Student: How can a small helical binder grip a site where strands and loops mix aromatic rings with charged side chains? Covering a ring can pay off, but taking water away from a charge is costly.

Tutor: That is the problem posed by this bacterial MmcQ/YjbR family DNA-binding protein. All the structures and outcomes we discuss are computed predictions, plausible but untested by experiment.

Student: The target's sequence is: MSLHTRAGFTDFVTGLPGVTVHEQWESLVAKVGGKAFALLGDGSWQVVFKVPEETFEILTTQEGVVQAAYFAKRQWVSVERGALDDEALKAYVARSHRTIAGKLTRKIQAELGLEAYLAEASGRTA

The starting minibinder, of 68 residues, is: SISPPLRAVLQRVNMIILAVQTAREEGRSEAEVQALIALIRRELREHRARHGTSPNIEFYLRVARRLQ

This is the structural model for those sequences.
């Protein structure tokens, strides 16, 4: 199911560990540990997520991928329907989730059951 | 029964609110945060001047004050 729909967005992000989905106005906001990592905008159903600056530079060369309006410069992109294939988009959204989850305190990571997931995602064994 | 102009301004304002919250979560400067909050107020006041007020406009002006 496409991430550019309310159902597809919700189904995908709630499959990630520690995620809650919140409706604000007519947008959906995906959060981990109370912090936003992705959203589905209303109207055009654009998908917004956090990226490293290098990834921002690469992605924003593509038609339909732009700086997310009002968000931190060069750290958040807005992706229109059709700009990225669904599998690539899912991978970027999951990376945004890992980035935000990895910055949570260890106490919160433990409470949300994130520790093993984050260790696997990074290849770290500590 | 929300008019198209009111829907448009509320869409923009809600995105700016999400950006304010995210900026604070990321530890961005208070100057940047306050500039975004000022933008919320400007959008709402410009709409009110052009189209009149509504409960939605007055509600979000209160939200902007609380965000400060």
């Amino acid at each position: 199911m496409s991430l550019h729909t309310r159902a597809g967005f919700t189904d995908f992000v709630t499959g990630l560990p520690g995620v809650t989905v919140h409706e604000q106005w007519e947008s959906l906001v995906a959060k981990v540990g109370g912090k936003a990592f992705a959203l589905l905008g209303d109207g055009s159903w654009q998908v917004v997520f956090k990226v490293p600056e290098e990834t921002f530079e690469i992605l924003t060369t593509q038609e339909g991928v732009v700086q997310a309006a009002y968000f931190a410069k060069r750290q958040w992109v807005s992706v229109e329907r059709g700009a990225l294939d669904d599998e690539a988009l899912k991978a970027y959204v999951a990376r945004s989730h890992r980035t935000i989850a990895g910055k949570l305190t260890r106490k919160i990571q433990a409470e949300l059951g994130l520790e093993a997931y984050l260790a696997e995602a990074s290849g770290r064994t500590a | 029964s929300i008019s198209p102009p009111l829907r448009a301004v509320l869409q923009r304002v809600n995105m700016i609110i999400l950006a304010v919250q995210t900026a604070r979560e990321e530890g961005r400067s208070e100057a940047e945060v306050q500039a975004l909050i000022a933008l919320i107020r400007r959008e709402l006041r410009e709409h009110r001047a052009r189209h009149g007020t509504s409960p939605n406009i007055e509600f979000y002006l209160r939200v902007a004050r609380r965000l400060q």

Each candidate is made from, and compared with, the best design so far, the baseline. What does p.Arg45Glu do?

Tutor: Binder Arg45, in helix 2, has no lasting contact with the target. The swap is predicted to be tolerated, without gain, so the baseline stays. Glutamate finds no partner either, which probably explains why reversing the charge matters so little.

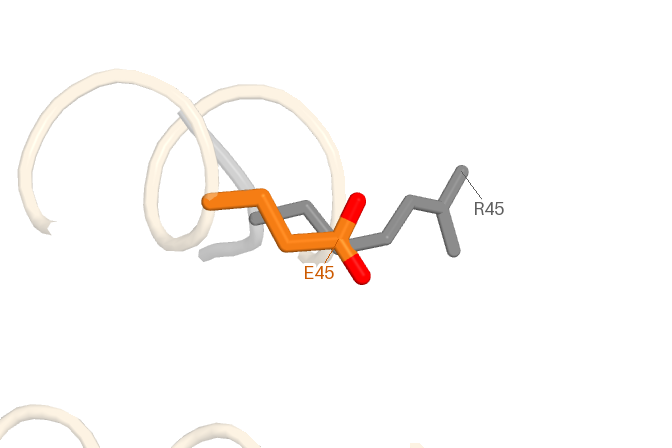
The p.Arg45Glu site, with the old side chain gray and the new one orange; target residues, blue in close-ups, are too distant to appear here. The close-ups each come from a single predicted structure, whose polar contacts are dashed; the discussion ignores those that don't recur across predictions.

Student: What about p.Ile2Asn/p.Leu39Phe?

Tutor: Binder Ile2, in a loop, grazes target Trp25, and binder Leu39, in helix 2, rests on target Tyr70. The pair is computed to be unfavorable and is dropped. Asparagine loses the tryptophan contact, while phenylalanine still meets the tyrosine. Either the added polarity or the added bulk could be responsible.

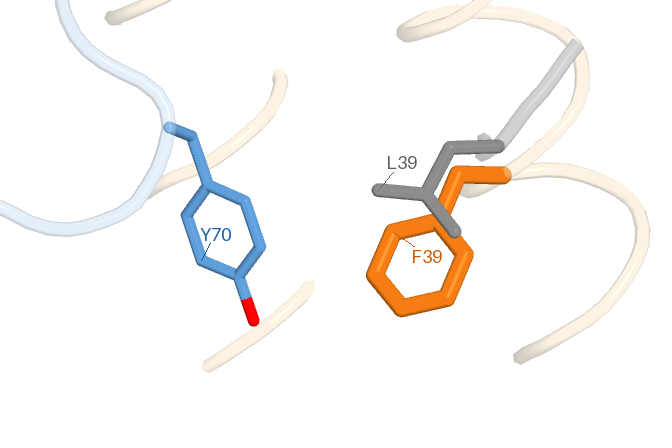
The p.Leu39Phe swap beside target Tyr70.

Student: And p.Arg12Val/p.Ala19Met?

Tutor: Both lie in binder helix 1, where Arg12 brushes target Tyr70 and Ala19 sits against target Tyr70 and Phe71. This candidate is strongly disfavored by the calculation. No reliable bound arrangement emerges. Methionine may crowd the rings, but the two effects cannot be separated.

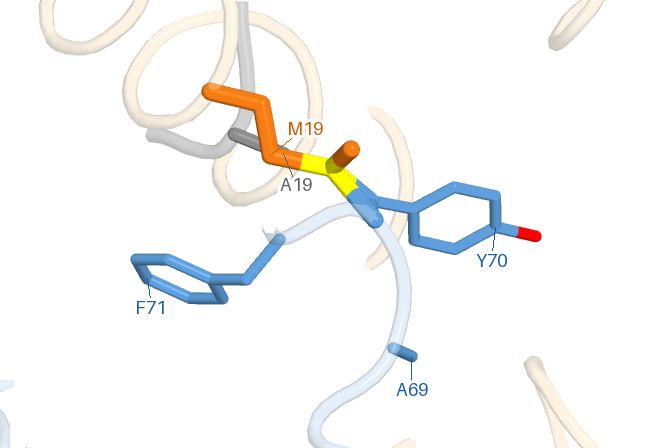
The p.Ala19Met swap with target Ala69, Tyr70 and Phe71.

Student: How does p.Gln21Met/p.Arg48Lys fare?

Tutor: Binder Gln21, in helix 1, lightly touches target Gln24; binder Arg48, in helix 2, has no regular target partner. Together the swaps are predicted to be damaging. The binder's placement becomes uncertain, and the sparse original contacts don't explain why.

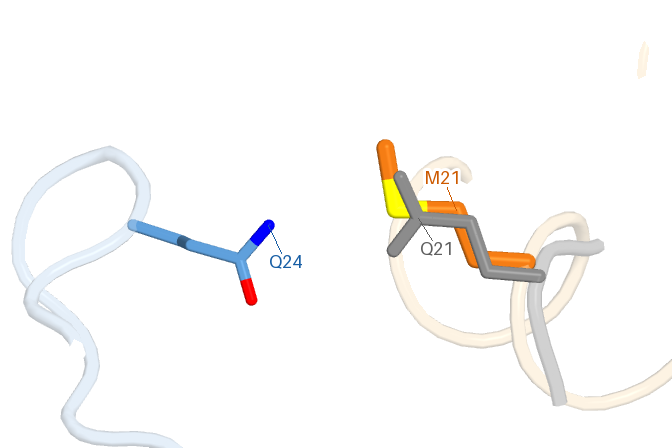
The p.Gln21Met swap beside target Gln24.

Student: What happens with p.Glu26Phe/p.Arg28Trp?

Tutor: Binder Glu26, in helix 1, forms a salt bridge with target Lys50 and a hydrogen bond with target Trp76. Arg28, in the following loop, leans on target Ala72. The calculation disfavors the pair and settles on no trustworthy complex. Phenylalanine cannot replace the acid's polar bonds, a plausible cause, though the new tryptophan may contribute.

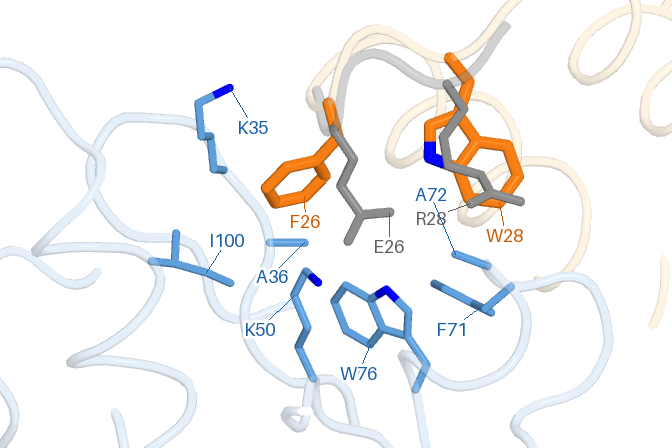
The p.Glu26Phe/p.Arg28Trp swaps among target residues including Lys50, Ala72 and Trp76.

Student: And p.Glu26Asp?

Tutor: This shortens the same binder acid, the partner of target Lys50 and Trp76, by one methylene. It is predicted to be highly advantageous and becomes the baseline. Asp26 keeps both bonds, fits against target Ala72, Gln75 and Trp76, and hydrogen-bonds to Gln75 through its own backbone. Elsewhere, binder Leu18 reaches target Phe71, binder Arg28 bonds to the backbone of target Tyr70, and binder Glu25 trades its bond to target Ala36 for a salt bridge with target Lys35. The shorter acid probably lets the helix settle closer.

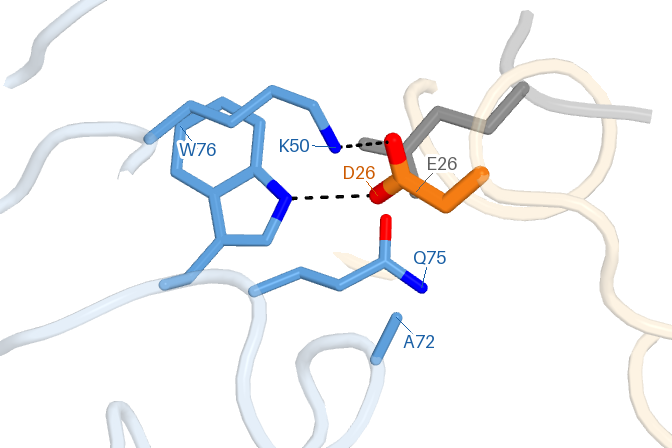
The p.Glu26Asp swap with target Lys50, Ala72, Gln75 and Trp76.

Student: What does p.Met15Ile do?

Tutor: Binder Met15, in helix 1, spans target Leu39, Tyr70 and Phe71. The swap is computed to be unfavorable. Isoleucine retains only the tyrosine, suggesting that a branched hydrophobic side chain cannot match methionine's flexible reach.

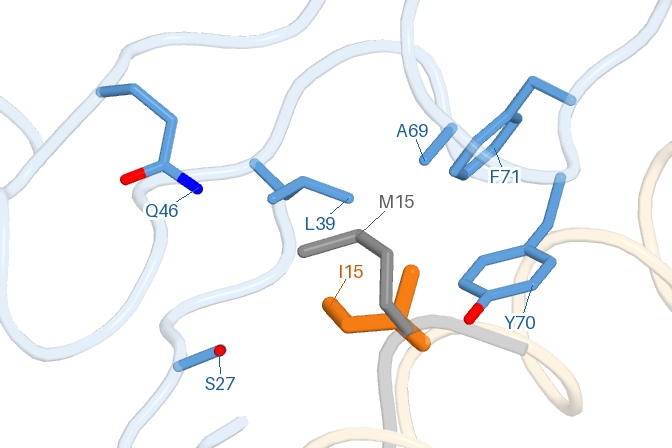
The p.Met15Ile swap among target residues including Leu39, Tyr70 and Phe71.

Student: And p.Ala19Leu?

Tutor: The methyl group of binder Ala19 lies against target Tyr70 and Phe71. Leucine is predicted to be severely damaging, and no dependable binding mode remains. As with the candidate carrying methionine here, lack of room is the likely reason.

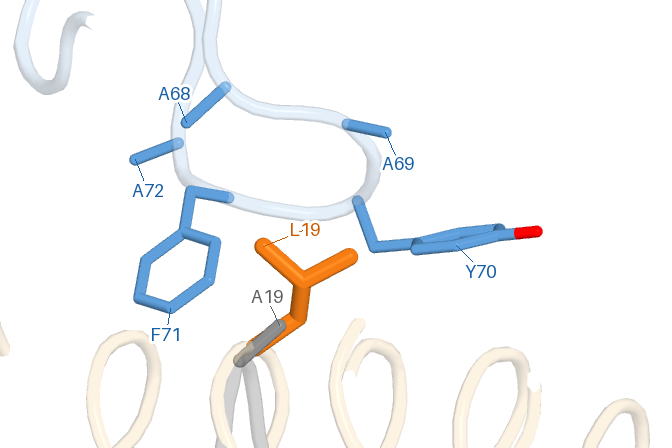
The p.Ala19Leu variant overlaid on the baseline pose, with target residues Ala68 through Ala72.

Student: What about p.Thr22Lys?

Tutor: Binder Thr22, in helix 1, contacts target Trp76. Lysine is heavily disfavored by the calculation, which cannot place this binder with confidence. A long cation may fit poorly among aromatic rings and repel nearby target Lys50.

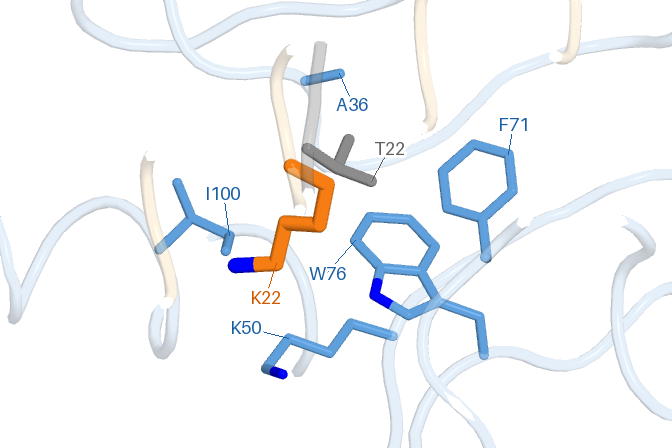
The p.Thr22Lys swap among target residues including Lys50, Phe71 and Trp76.

Student: How does p.Leu36Gly turn out?

Tutor: Binder Leu36, in helix 2, skims target Tyr70. The swap is computed to be very unfavorable, leaving the complex ill-defined. So light a contact hardly explains that; glycine may instead loosen the helix or the binder's own packing.

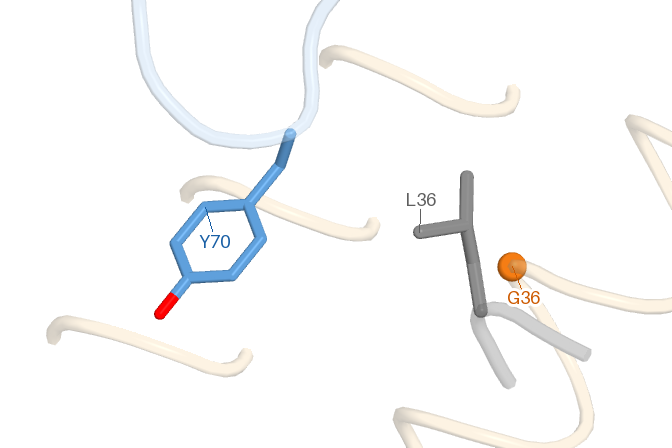
The p.Leu36Gly swap beside target Tyr70.

Student: And p.Ala19Gly?

Tutor: This removes the binder methyl that meets target Tyr70 and Phe71. It is predicted to be tolerated, with no advantage, so alanine stays. Glycine only grazes the rings. Being small seems to matter more here than the methyl's packing does.

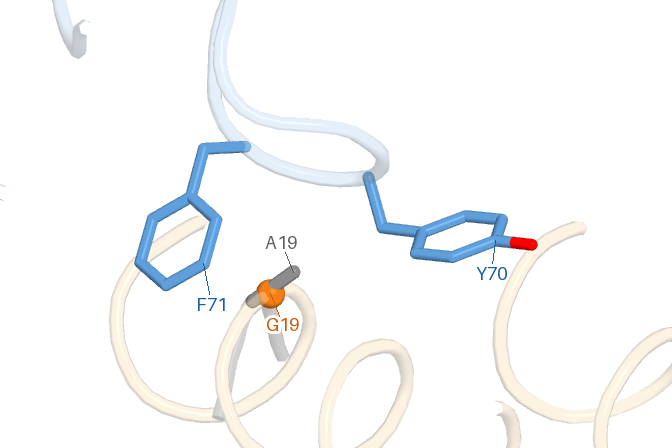
The p.Ala19Gly swap with target Tyr70 and Phe71.

Student: What comes of p.Ile16Leu?

Tutor: Binder Ile16, in helix 1, presses against target Tyr70. Its isomer is disfavored by the calculation. Leucine meets the same ring, so the contacts leave the difference unexplained.

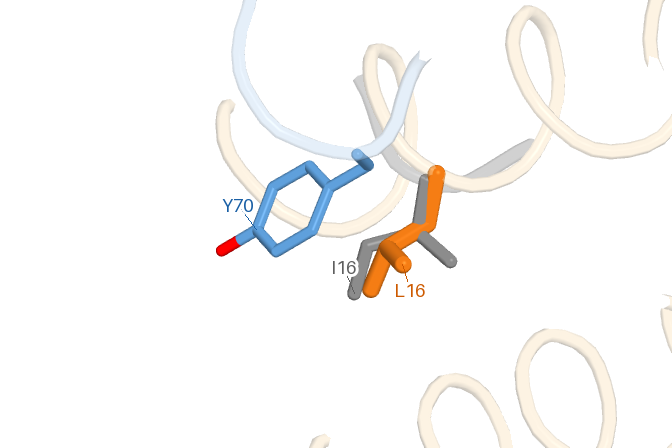
The p.Ile16Leu swap beside target Tyr70.

Student: And p.Leu18Ala/p.Leu36Ala?

Tutor: Binder Leu18, in helix 1, nestles among target Gln24, Val29, Leu39 and Phe71, while binder Leu36 just reaches target Tyr70. The pair is predicted to be very damaging. Ala18 keeps only faint contacts, Ala36 has no lasting ones, and binder Asn14 loses its bond to target Ser27. A hollow at position 18 is a likely cause, but position 36 is also sensitive, as glycine shows.

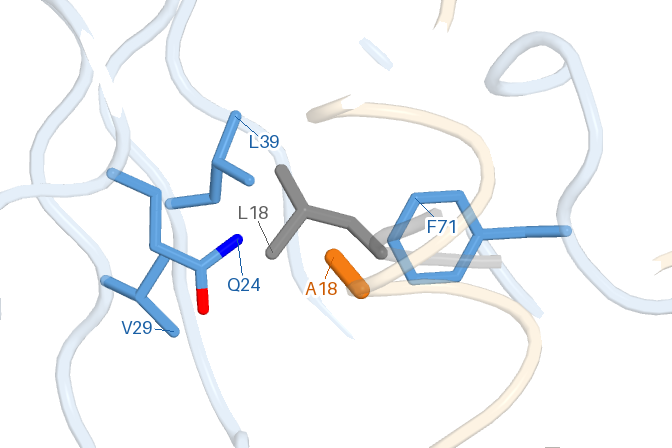
The p.Leu18Ala swap with target Gln24, Val29, Leu39 and Phe71.

Student: What does p.Asn14Arg do?

Tutor: Binder Asn14, in helix 1, hydrogen-bonds to target Gln24 and Ser27 and touches target Trp25. Arginine is computed to be favorable and joins Asp26 in the baseline. It lies along target Trp25 and Glu26 and forms a salt bridge with target Asp42. Binder Ile17 and Leu18 now meet that tryptophan in place of binder Ile2 and Leu10, and binder Gln21 bonds to target Gln24. A long cation apparently suits this aromatic, acidic patch enough to outweigh losing asparagine's bonds and the salt bridge from binder Arg7 to target Glu26.

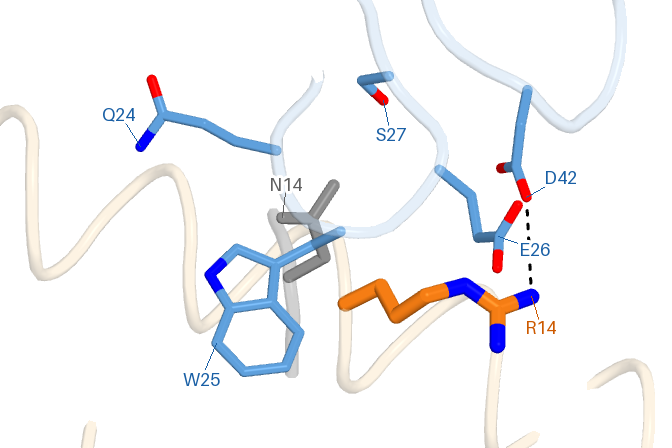
The p.Asn14Arg swap with target Gln24, Trp25, Glu26, Ser27 and Asp42.

Student: How about p.Glu25His?

Tutor: Binder Glu25, in helix 1, now pairs with target Lys31 and makes hydrogen bonds involving backbone atoms with target Lys35 and Ala36. Histidine is computed to be about neutral and is not adopted. It gives up those bonds and rests against target Lys35, which may compensate.

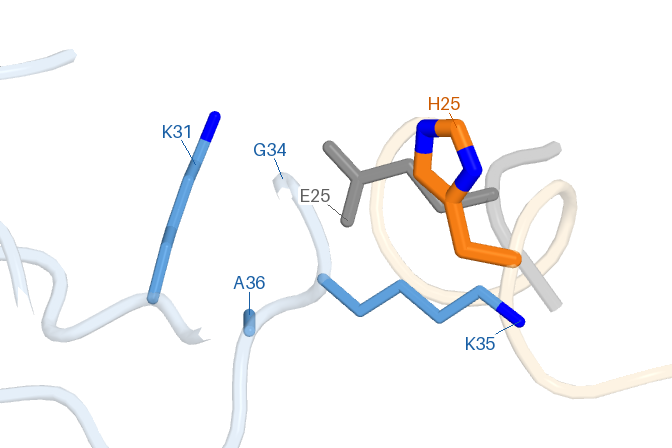
The p.Glu25His swap with target Lys31, Gly34, Lys35 and Ala36.

Student: And p.Gln11Met?

Tutor: Binder Gln11, in helix 1, makes glancing contact with target Asp42 and Gly43. The calculation strongly disfavors the swap. Methionine settles on that glycine, while binder Arg14 loses its packing with target Glu26, and Phe59 and Val63 of binder helix 3 leave target Trp25. The new contact may come at the price of shifting the binder.

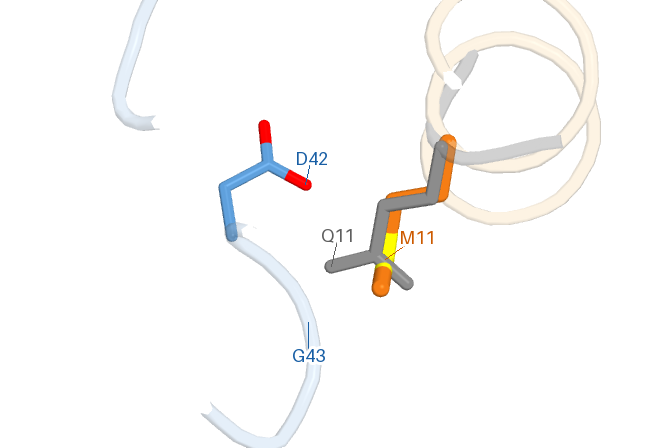
The p.Gln11Met swap with target Asp42 and Gly43.

Student: What happens with p.Gln21Glu/p.Thr22Val?

Tutor: Binder Gln21 hydrogen-bonds to target Gln24 and Trp25, and binder Thr22 sits on target Phe71 and Trp76. This candidate is favored by the calculation and becomes the baseline. Both new residues keep the same partners, so contacts alone don't explain the gain. Valine offers the rings threonine's shape without its hydroxyl, and glutamate may accept hydrogen bonds better, but neither swap can be credited alone.

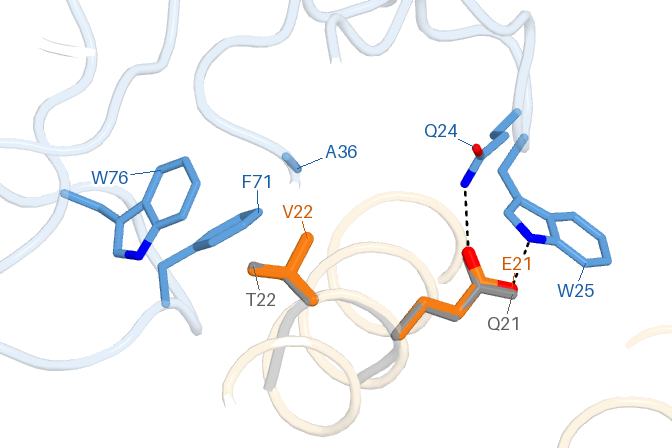
The p.Gln21Glu/p.Thr22Val swaps with target Gln24, Trp25, Ala36, Phe71 and Trp76.

Student: And p.Arg12Val/p.Glu25Leu?

Tutor: Binder Arg12 brushes target Tyr70, and binder Glu25 bonds with target Lys31, Lys35 and Ala36. The pair is predicted to be severely damaging, with no credible bound structure. Losing the acid could matter, yet histidine is tolerated there. Valine at position 12 appears in another strongly disfavored candidate and suits helices poorly, so it is a suspect, though never tested alone.

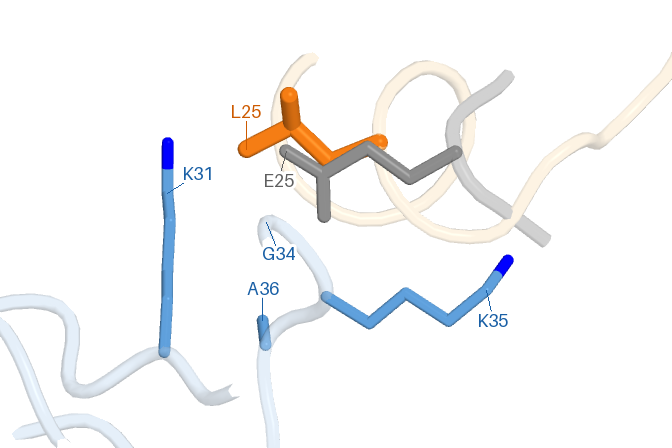
The p.Glu25Leu swap with target Lys31, Gly34, Lys35 and Ala36.

Student: Which design comes out best overall?

Tutor: The one carrying p.Asn14Arg/p.Gln21Glu/p.Thr22Val/p.Glu26Asp. It is computed to be far more favorable than the start, with a confidently modelled interface.

Its sequence is: SISPPLRAVLQRVRMIILAVEVAREDGRSEAEVQALIALIRRELREHRARHGTSPNIEFYLRVARRLQ

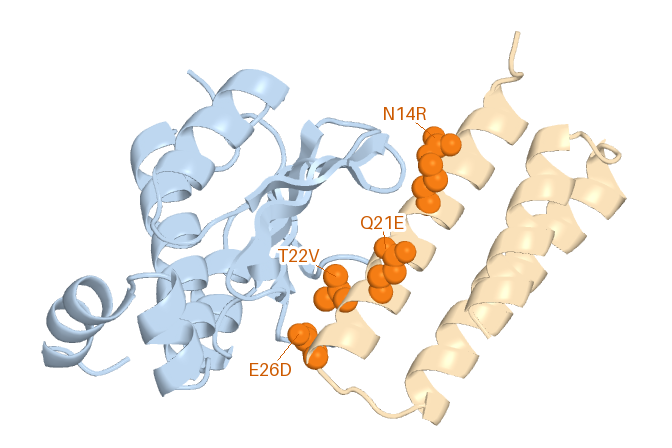
The whole final complex, with the target pale blue, the binder pale orange and the side chains that differ from the start as orange spheres.

Student: So what does this target want from a binder?

Tutor: The predictions favor one main helix with a hydrophobic middle flanked by charges: binder Arg14 for target Asp42, and the short acid Asp26 for target Lys50. Between them, they favor the binder's flexible Met15, branched Ile16 and small alanine or glycine at 19 around target Tyr70 and Phe71. They also favor keeping binder Leu18 beside target Gln24 and Trp25, and combining a hydrogen-bonding Glu21 with a compact Val22. In support, binder Leu36 and Leu39 cover target Tyr70, while binder Ile17, Phe59, Tyr60 and Val63 gather around target Trp25.

On the binder, the predictions argue against bulk at 19, lysine at 22, methionine at 11 and glycine at 36, and, less certainly, against aromatics at 26 and 28 or valine at 12. They favor keeping even some residues with only light target contact, which may help hold the binder's shape and position.